# Mutating a nanobody against a Myxococcia CopG domain protein

The target is a ribbon-helix-helix protein CopG domain-containing protein from Myxococcia.

Target sequence: MQIMNAGFEVDLDKEKILVDDHWYDRAELARLLTERLASMDYNIARLSAAVEHLDTTIKSLEEFTVRLTPEVAAQLRQTADKNQLPVGAVIREAVISYLVGAALSKLG

Starting nanobody, numbered sequentially like the target: QVQLVESGGGLVQAGGSLRLSCAASGSISSFNAMGWYRQAPGKQRELVAVIGRYGIANYADSVEGRSTISSDNAKNTVYLQLSSLKPEDTAVYYCNAIYYTTGGGLRVTAYWGQGTQVTVSS

Backbone model:
Amino acid sequence: MQIMNAGFEVDLDKEKILVDDHWYDRAELARLLTERLASMDYNIARLSAAVEHLDTTIKSLEEFTVRLTPEVAAQLRQTADKNQLPVGAVIREAVISYLVGAALSKLG
Amino acid sequence: QVQLVESGGGLVQAGGSLRLSCAASGSISSFNAMGWYRQAPGKQRELVAVIGRYGIANYADSVEGRSTISSDNAKNTVYLQLSSLKPEDTAVYYCNAIYYTTGGGLRVTAYWGQGTQVTVSS
Repeated sequence: MQIMNAGFEVDLDKEKILVDDHWYDRAELARLLTERLASMDYNIARLSAAVEHLDTTIKSLEEFTVRLTPEVAAQLRQTADKNQLPVGAVIREAVISYLVGAALSKLG
Repeated sequence: QVQLVESGGGLVQAGGSLRLSCAASGSISSFNAMGWYRQAPGKQRELVAVIGRYGIANYADSVEGRSTISSDNAKNTVYLQLSSLKPEDTAVYYCNAIYYTTGGGLRVTAYWGQGTQVTVSS
């Protein structure tokens, strides 16, 4: 069940968070928060909550280290460049797709 | 509403090849992954292959080396090429499309086709 009241949607691949129909990374949020504080804008509380949520989400991530052959590593970099993504985003998508795909066979 | 239509099934001789197609249509135009599954009479549905939207594929051991999954994301279509077919490959083959979100926990939605029969004769 997703949280809907202060609910934020996070894009882990690009490390962005959806706020009021716009996707922001951490630097963009920090800059906007600084600008809003200077102007006393009513959106300050919402931007502050978004920064905290993004930081909490990123800190909760677990890291794994894997060594890949040069051929596989090159293919990952090419895929990432073609899609304008970090290599980690491509790896994350592949892992989730496999885990979800395998799980769905057991439900059948 | 999302609708998936499989095609390309049929009767084929052992040792032959077959190309299955699955086209997705409806209100969701982008999926995280698409997959092929099969179910033989009296058996559980099993994964055959799954491909993520960036083109990375995974295969079940039973078809690795004899199958290729590919996608045309512009057409929301996934293909499964099977070769060196055996009578054991006889099954109903199902396509699915997988959408998931993260951020508030992993939420998965899967859309399934009605299936296409593949029969491999000896």

All structures and outcomes here are computed predictions that no experiment has tested.

## A33T/R53T/Y54N/T101Y

Looking at A33T/R53T/Y54N/T101Y, the predicted binding verdict is strongly unfavorable. The binder's Tyr54, in CDR2, rests against target Asn83, Leu85 and Glu93, while the other three mutated residues only graze the target. Losing that ring is a plausible cause, but the variant cannot be placed reliably and no mutation is isolated. The starting design remains the incumbent, the best so far.

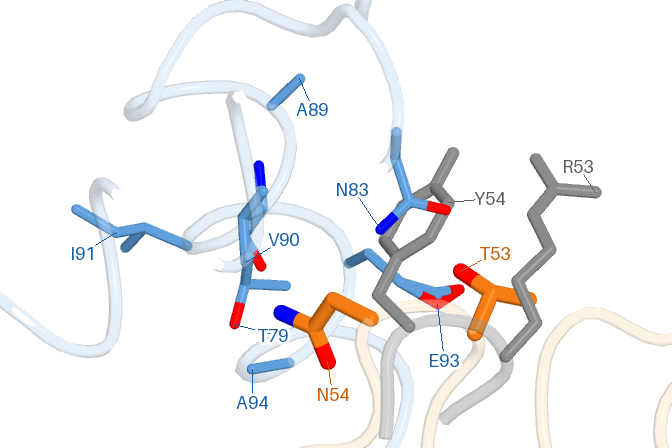
Y54N and R53T near target Asn83, Val90 and Glu93, overlaid on the earlier pose, with old side chains gray, new ones orange and target residues blue. Here and below, any dashes link polar atoms that lie close in one sampled model; only those that persist from model to model count as bonds in the text.

## Y54M

With Y54M in place, predicted binding falls sharply, and the pose becomes uncertain. Here the loss of the binder's tyrosine stands alone. Methionine is hydrophobic but flexible, so the patch around target Leu85 probably needs something more like a broad, rigid ring.

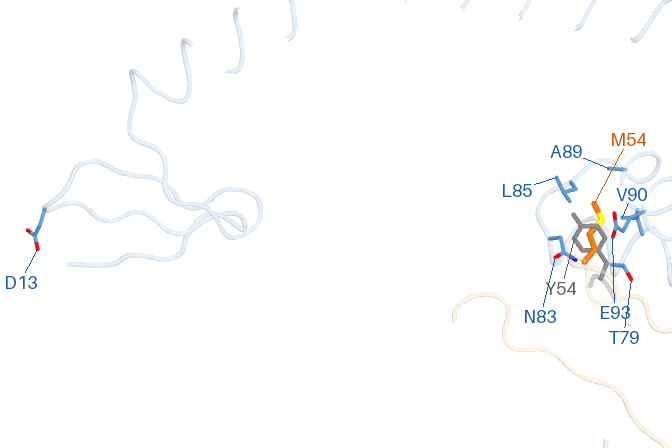
Y54M with target Asn83, Leu85 and Glu93.

## T101H

With T101H, the binder may well bind the target less avidly, according to the prediction. Its Thr101, in CDR3, only brushes target Glu9, and the histidine variant has no dependable pose. So faint a contact does not explain the loss.

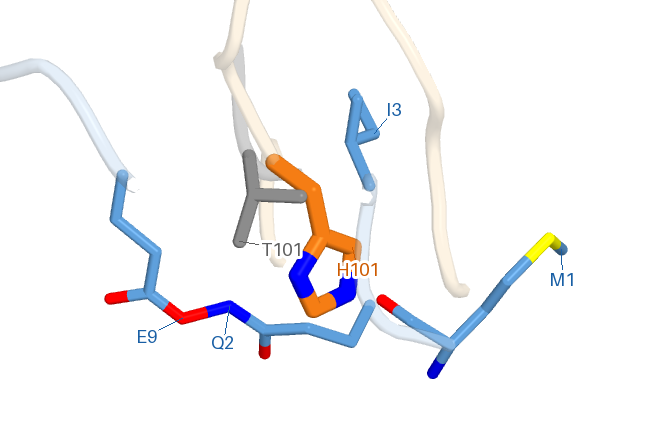
T101H with target Met1, Gln2, Ile3 and Glu9.

## N96W/R107T

For the N96W/R107T variant, the computed strength of binding shrinks. In the incumbent's CDR3, Asn96 just reaches target Leu104 and Arg107 makes no lasting contact. Tryptophan might crowd the base of the loop, but with two mutations and an unresolved pose, that is a guess.

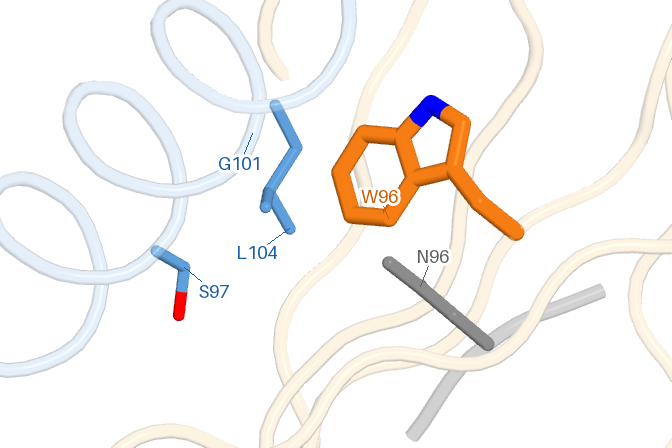
N96W with target Ser97, Gly101 and Leu104.

## N32Y/I56F/N96Y/R107S

Looking at N32Y/I56F/N96Y/R107S, the modelled binding verdict is heavily unfavorable. Of these binder residues, only Ile56 in CDR2 has a firm contact, with target Ala94. Three new aromatic rings may be more than the interface can hold, though no trustworthy pose shows which, if any, is at fault.

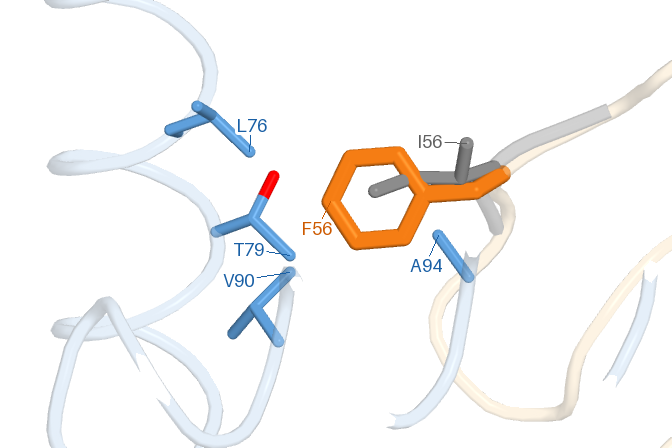
I56F near target Leu76, Thr79, Val90 and Ala94, overlaid on the earlier pose.

## I98F/G104E

With I98F/G104E in place, predicted binding rises. In CDR3, the binder's Ile98 touches target Val100 and Leu104; phenylalanine keeps both and adds Ser97 and Gly101. Glycine has no side chain, so it leaves a stretch of helix open for a flat ring to cover.

The binder's new Glu104 only skims target Gly7, and its Ile56 gains target Val90. The phenylalanine looks the likelier contributor, although it is not tested alone. Both mutations enter the incumbent.

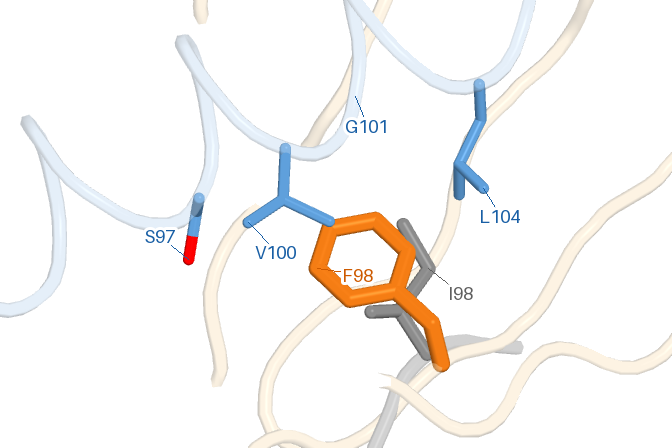
I98F with target Ser97, Val100, Gly101 and Leu104.

## N58L

With N58L, the binder is predicted to bind the target more avidly. Its Asn58, in CDR2, lies against target Tyr98, while leucine reaches both Tyr98 and Ala94. A methyl group and an aromatic ring probably make better neighbors for a hydrocarbon than for an amide, which is costly to strip of water.

Elsewhere, binder Val50 gains target Ser97, and binder Val108 gains target Leu104 as binder Tyr37 loses it. N58L is carried forward.

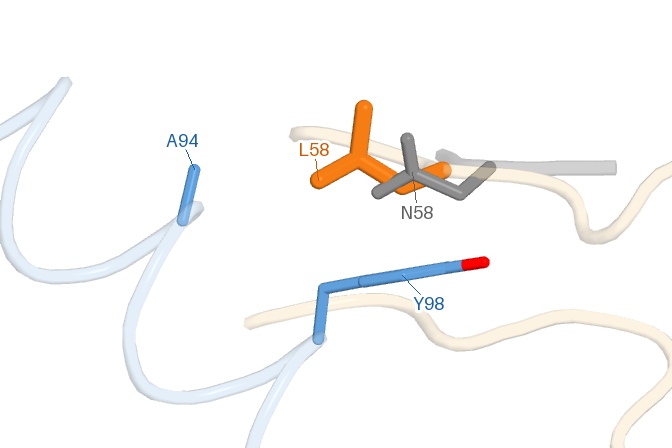
N58L with target Ala94 and Tyr98.

## Y100W

For the Y100W variant, the computed strength of binding persists at about the same level. The incumbent's Tyr100, in CDR3, leans on target Ile96 and hydrogen-bonds to Ser97. Tryptophan spreads over Glu93, Ile96 and Ser97 but lacks that bond, so the two effects may cancel. The incumbent keeps tyrosine.

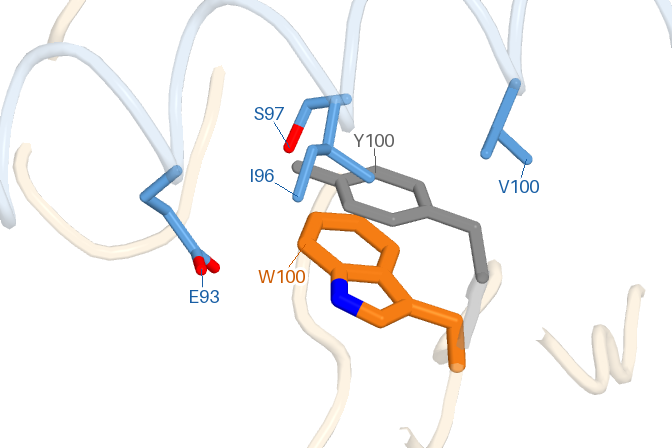
Y100W with target Glu93, Ile96 and Ser97.

## G52N/V108I

Looking at G52N/V108I, the predicted binding verdict is neutral. In CDR3, isoleucine meets the same target residues as valine, Val100 and Leu104. In CDR2, asparagine extends glycine's light touch on target Glu93 to Ala94 and Ser97. The neighboring binder Arg53 forms a salt bridge with Glu93, yet no net benefit follows, and neither mutation is kept.

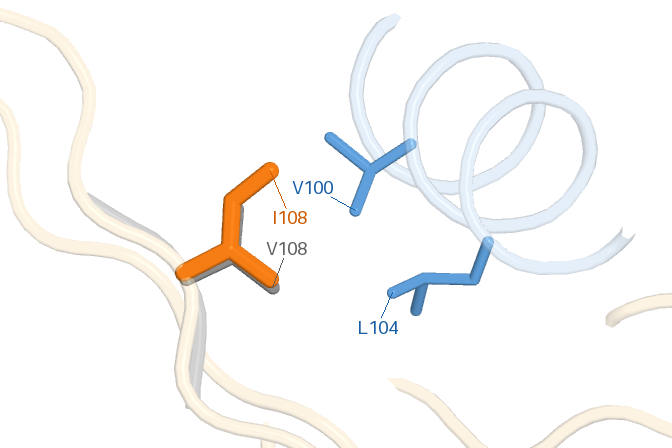
V108I with target Val100 and Leu104, the old binder overlaid on the new pose.

## N32R/G52N/Y100W/G103K

With N32R/G52N/Y100W/G103K in place, modelled binding rises. In CDR1, the binder's Asn32 hardly reaches target Glu93, whereas arginine, longer and positively charged, forms a salt bridge with it. Binder Arg53 bridges to Glu93 too, as it did in the previous variant containing Asn52.

This time binder Trp100 keeps the hydrogen bond to target Ser97 while covering Glu93, Ile96 and Val100. Binder Asn52 touches only lightly, and Lys103 finds no stable partner. Since Y100W alone was neutral, the gain may come from Arg32 or from the combination. All four mutations join the incumbent.

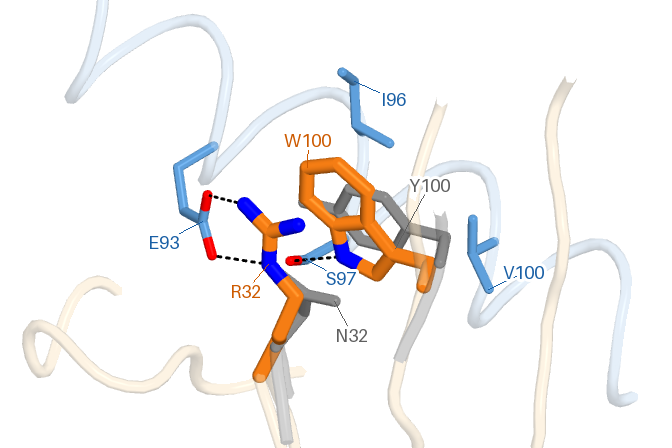
Y100W and N32R with target Glu93, Ile96, Ser97 and Val100.

## V50P

With V50P, the binder is expected to bind the target far less avidly. Its Val50, at the start of CDR2, contacts target Ser97 and Tyr98, but proline retains only Tyr98. Binder Trp100 also loses its packing against Ser97, although Asn52 settles closer to target Glu93. Proline lacks a backbone NH and may distort the strand supporting this surface.

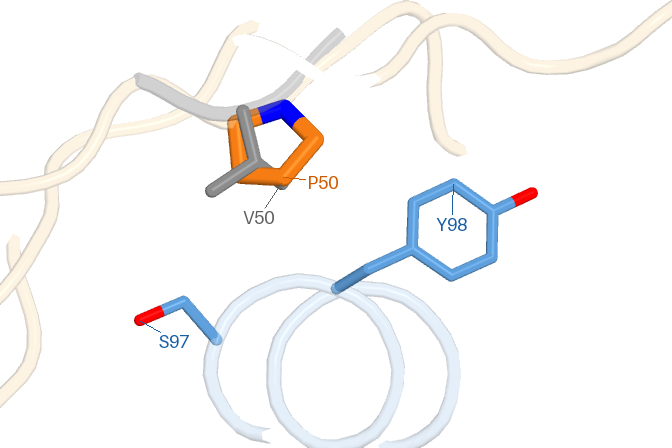
V50P with target Ser97 and Tyr98, the old binder overlaid on the new pose.

## F98R/T102L

For the F98R/T102L variant, the predicted strength of binding shrinks drastically, and no clear pose emerges. In the incumbent, Thr102 has no consistent contact, while Phe98 covers the target helix from Ser97 to Leu104. Putting a charge on that largely nonpolar patch is the more probable cause. The incumbent stands.

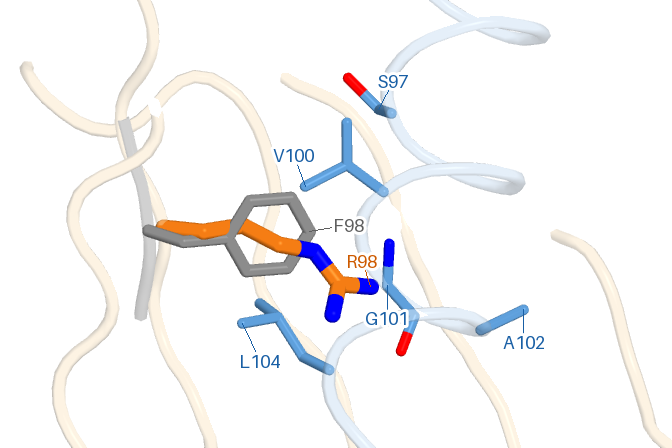
F98R near target Val100, Gly101 and Leu104, overlaid on the earlier pose.

## R32D/N52R/Y59L/F98L

Looking at R32D/N52R/Y59L/F98L, the computed binding verdict is decidedly unfavorable. The binder trades its salt-bridging Arg32 for an acid that could repel target Glu93, and gives up the Phe98 ring. Its Asn52 and Tyr59 had only glancing contacts. Without a credible pose, the loss cannot be divided among the four.

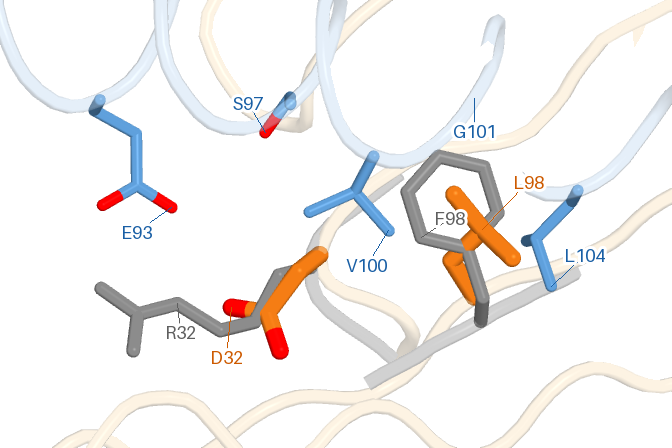
F98L and R32D near target Glu93, Val100 and Leu104, overlaid on the earlier pose.

## W100R/V108W

With W100R/V108W in place, predicted binding falls steeply, leaving the pose in doubt. Arginine is a poor match for the nonpolar target Ile96 and Val100 beneath binder Trp100. Tryptophan may also be too large for the space binder Val108 fills beside target Val100 and Leu104. Either mutation could be responsible.

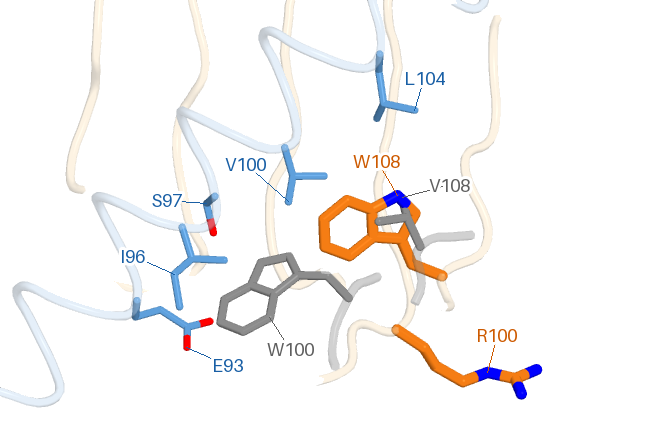
W100R and V108W near target Ile96, Val100 and Leu104, overlaid on the earlier pose.

## R32D/R53Y/Y59F/L106F

With R32D/R53Y/Y59F/L106F, the prediction is that the binder binds the target much less avidly. Both salt bridges to target Glu93 disappear: binder Asp32 puts a like charge beside it, and Tyr53 holds no contact. Binder Trp100 also loses target Val100 and its hydrogen bond to Ser97.

Binder Phe59 still grazes target Tyr98, and Phe106 meets target Val100 as leucine did. That points to the altered charges as the main cost, though it does not prove it.

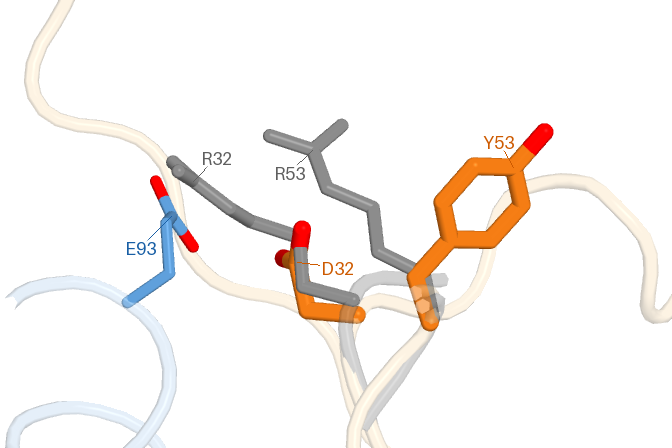
R32D and R53Y with target Glu93.

## N52L/W100N

For the N52L/W100N variant, the modelled strength of binding shrinks, and the nanobody adopts a different pose. Its Leu52 now lies against target Leu33, Ser48, Val51 and Glu52, while Asn100 merely brushes target Ala45. Removing the large Trp100 ring may release the original site, so leucine's new contacts are no sign of a better fit.

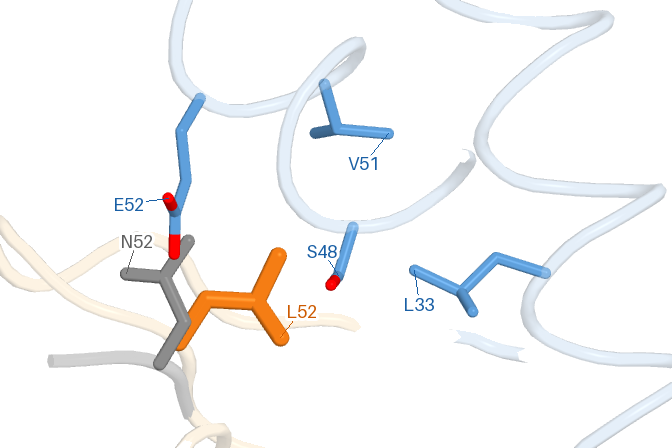
N52L with target Leu33, Ser48, Val51 and Glu52, the old binder overlaid on the new pose.

## Y54V

Looking at Y54V, the predicted binding verdict is markedly unfavorable, with no settled pose. Valine is probably too short to span target Asn83, Leu85 and Glu93 as the binder's tyrosine does. As with methionine, hydrophobicity alone appears insufficient.

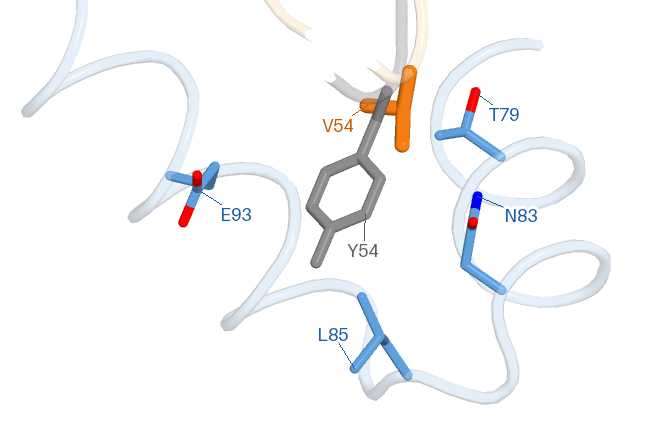
Y54V near target Asn83, Leu85 and Glu93, overlaid on the earlier pose.

## Y54H/I56Y/N96Y/L106W

With Y54H/I56Y/N96Y/L106W in place, computed binding falls a long way. Histidine offers a smaller, more polar ring than the binder's Tyr54. The other mutations add bulk where binder Ile56 nestles among target Thr79, Val90 and Ala94, where Asn96 skims target Leu104, and where Leu106 meets target Val100. The pose is too uncertain to separate these effects.

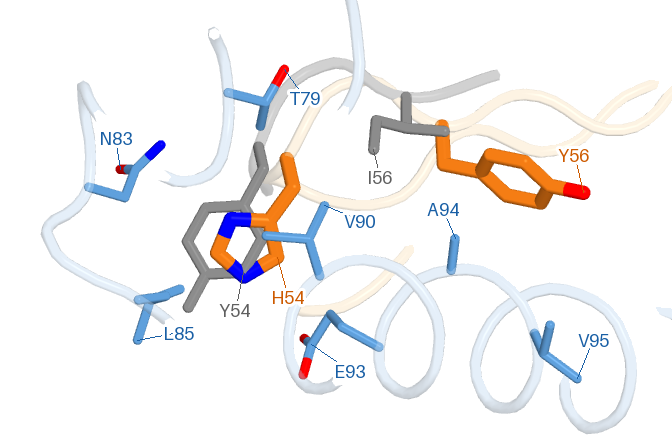
I56Y and Y54H near target Thr79, Leu85, Val90 and Ala94, overlaid on the earlier pose.

## Y54V/L58I

With Y54V/L58I, the binder is expected to bind the target far less avidly, and it cannot be positioned with confidence. Isoleucine might alter the fit of binder Leu58 against target Ala94 and Tyr98. However, Y54V alone already causes a large predicted loss, so this variant says little about L58I.

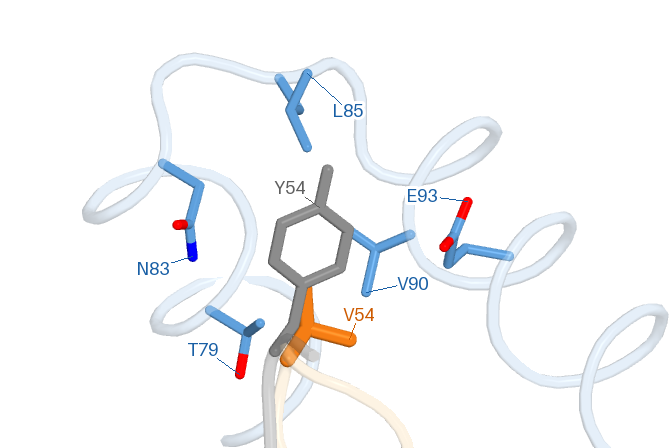
Y54V near target Asn83, Leu85 and Glu93, overlaid on the earlier pose.

## What this target wants from a binder

The best design carries N32R/G52N/N58L/I98F/Y100W/G103K/G104E. It is predicted to bind far better than the start, with moderate confidence in the modelled interface.

Final sequence: QVQLVESGGGLVQAGGSLRLSCAASGSISSFRAMGWYRQAPGKQRELVAVINRYGIALYADSVEGRSTISSDNAKNTVYLQLSSLKPEDTAVYYCNAFYWTTKEGLRVTAYWGQGTQVTVSS

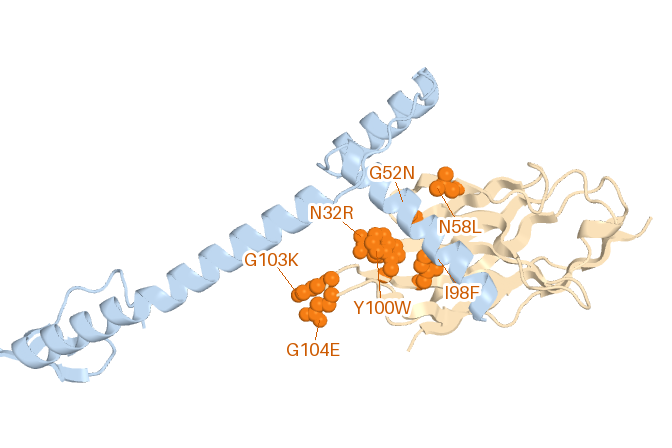
The final complex, with the target pale blue, the binder pale orange and side chains that differ from the start as orange spheres.

The predictions favor covering the target's C-terminal helix with nonpolar side chains. In CDR3, that means aromatic rings: Phe98 over target Gly101, and tryptophan or tyrosine at 100 over target Ile96, ideally hydrogen-bonded to Ser97. Binder Leu106, Val108 and Ala110 extend the cover across target Val100 and Leu104.

In CDR2, they favor Tyr54 against target Asn83 and Leu85, with aliphatic Val50, Ile56 and Leu58 along target Val90, Ala94, Ser97 and Tyr98. Target Glu93 is best met by positive charge, here binder Arg32 and Arg53. The framework contributes too: Tyr37 and Arg45 hydrogen-bond to the backbone of target Gly101 and Gly108, respectively, while Leu47 and Trp112 add packing.

Single mutations argue against replacing binder Tyr54, or introducing proline at 50 or histidine at 101. Combined mutations suggest, less firmly, avoiding an acid near target Glu93, charged or small polar residues at binder positions 98 and 100, and bulky rings at 56, 96 and 108.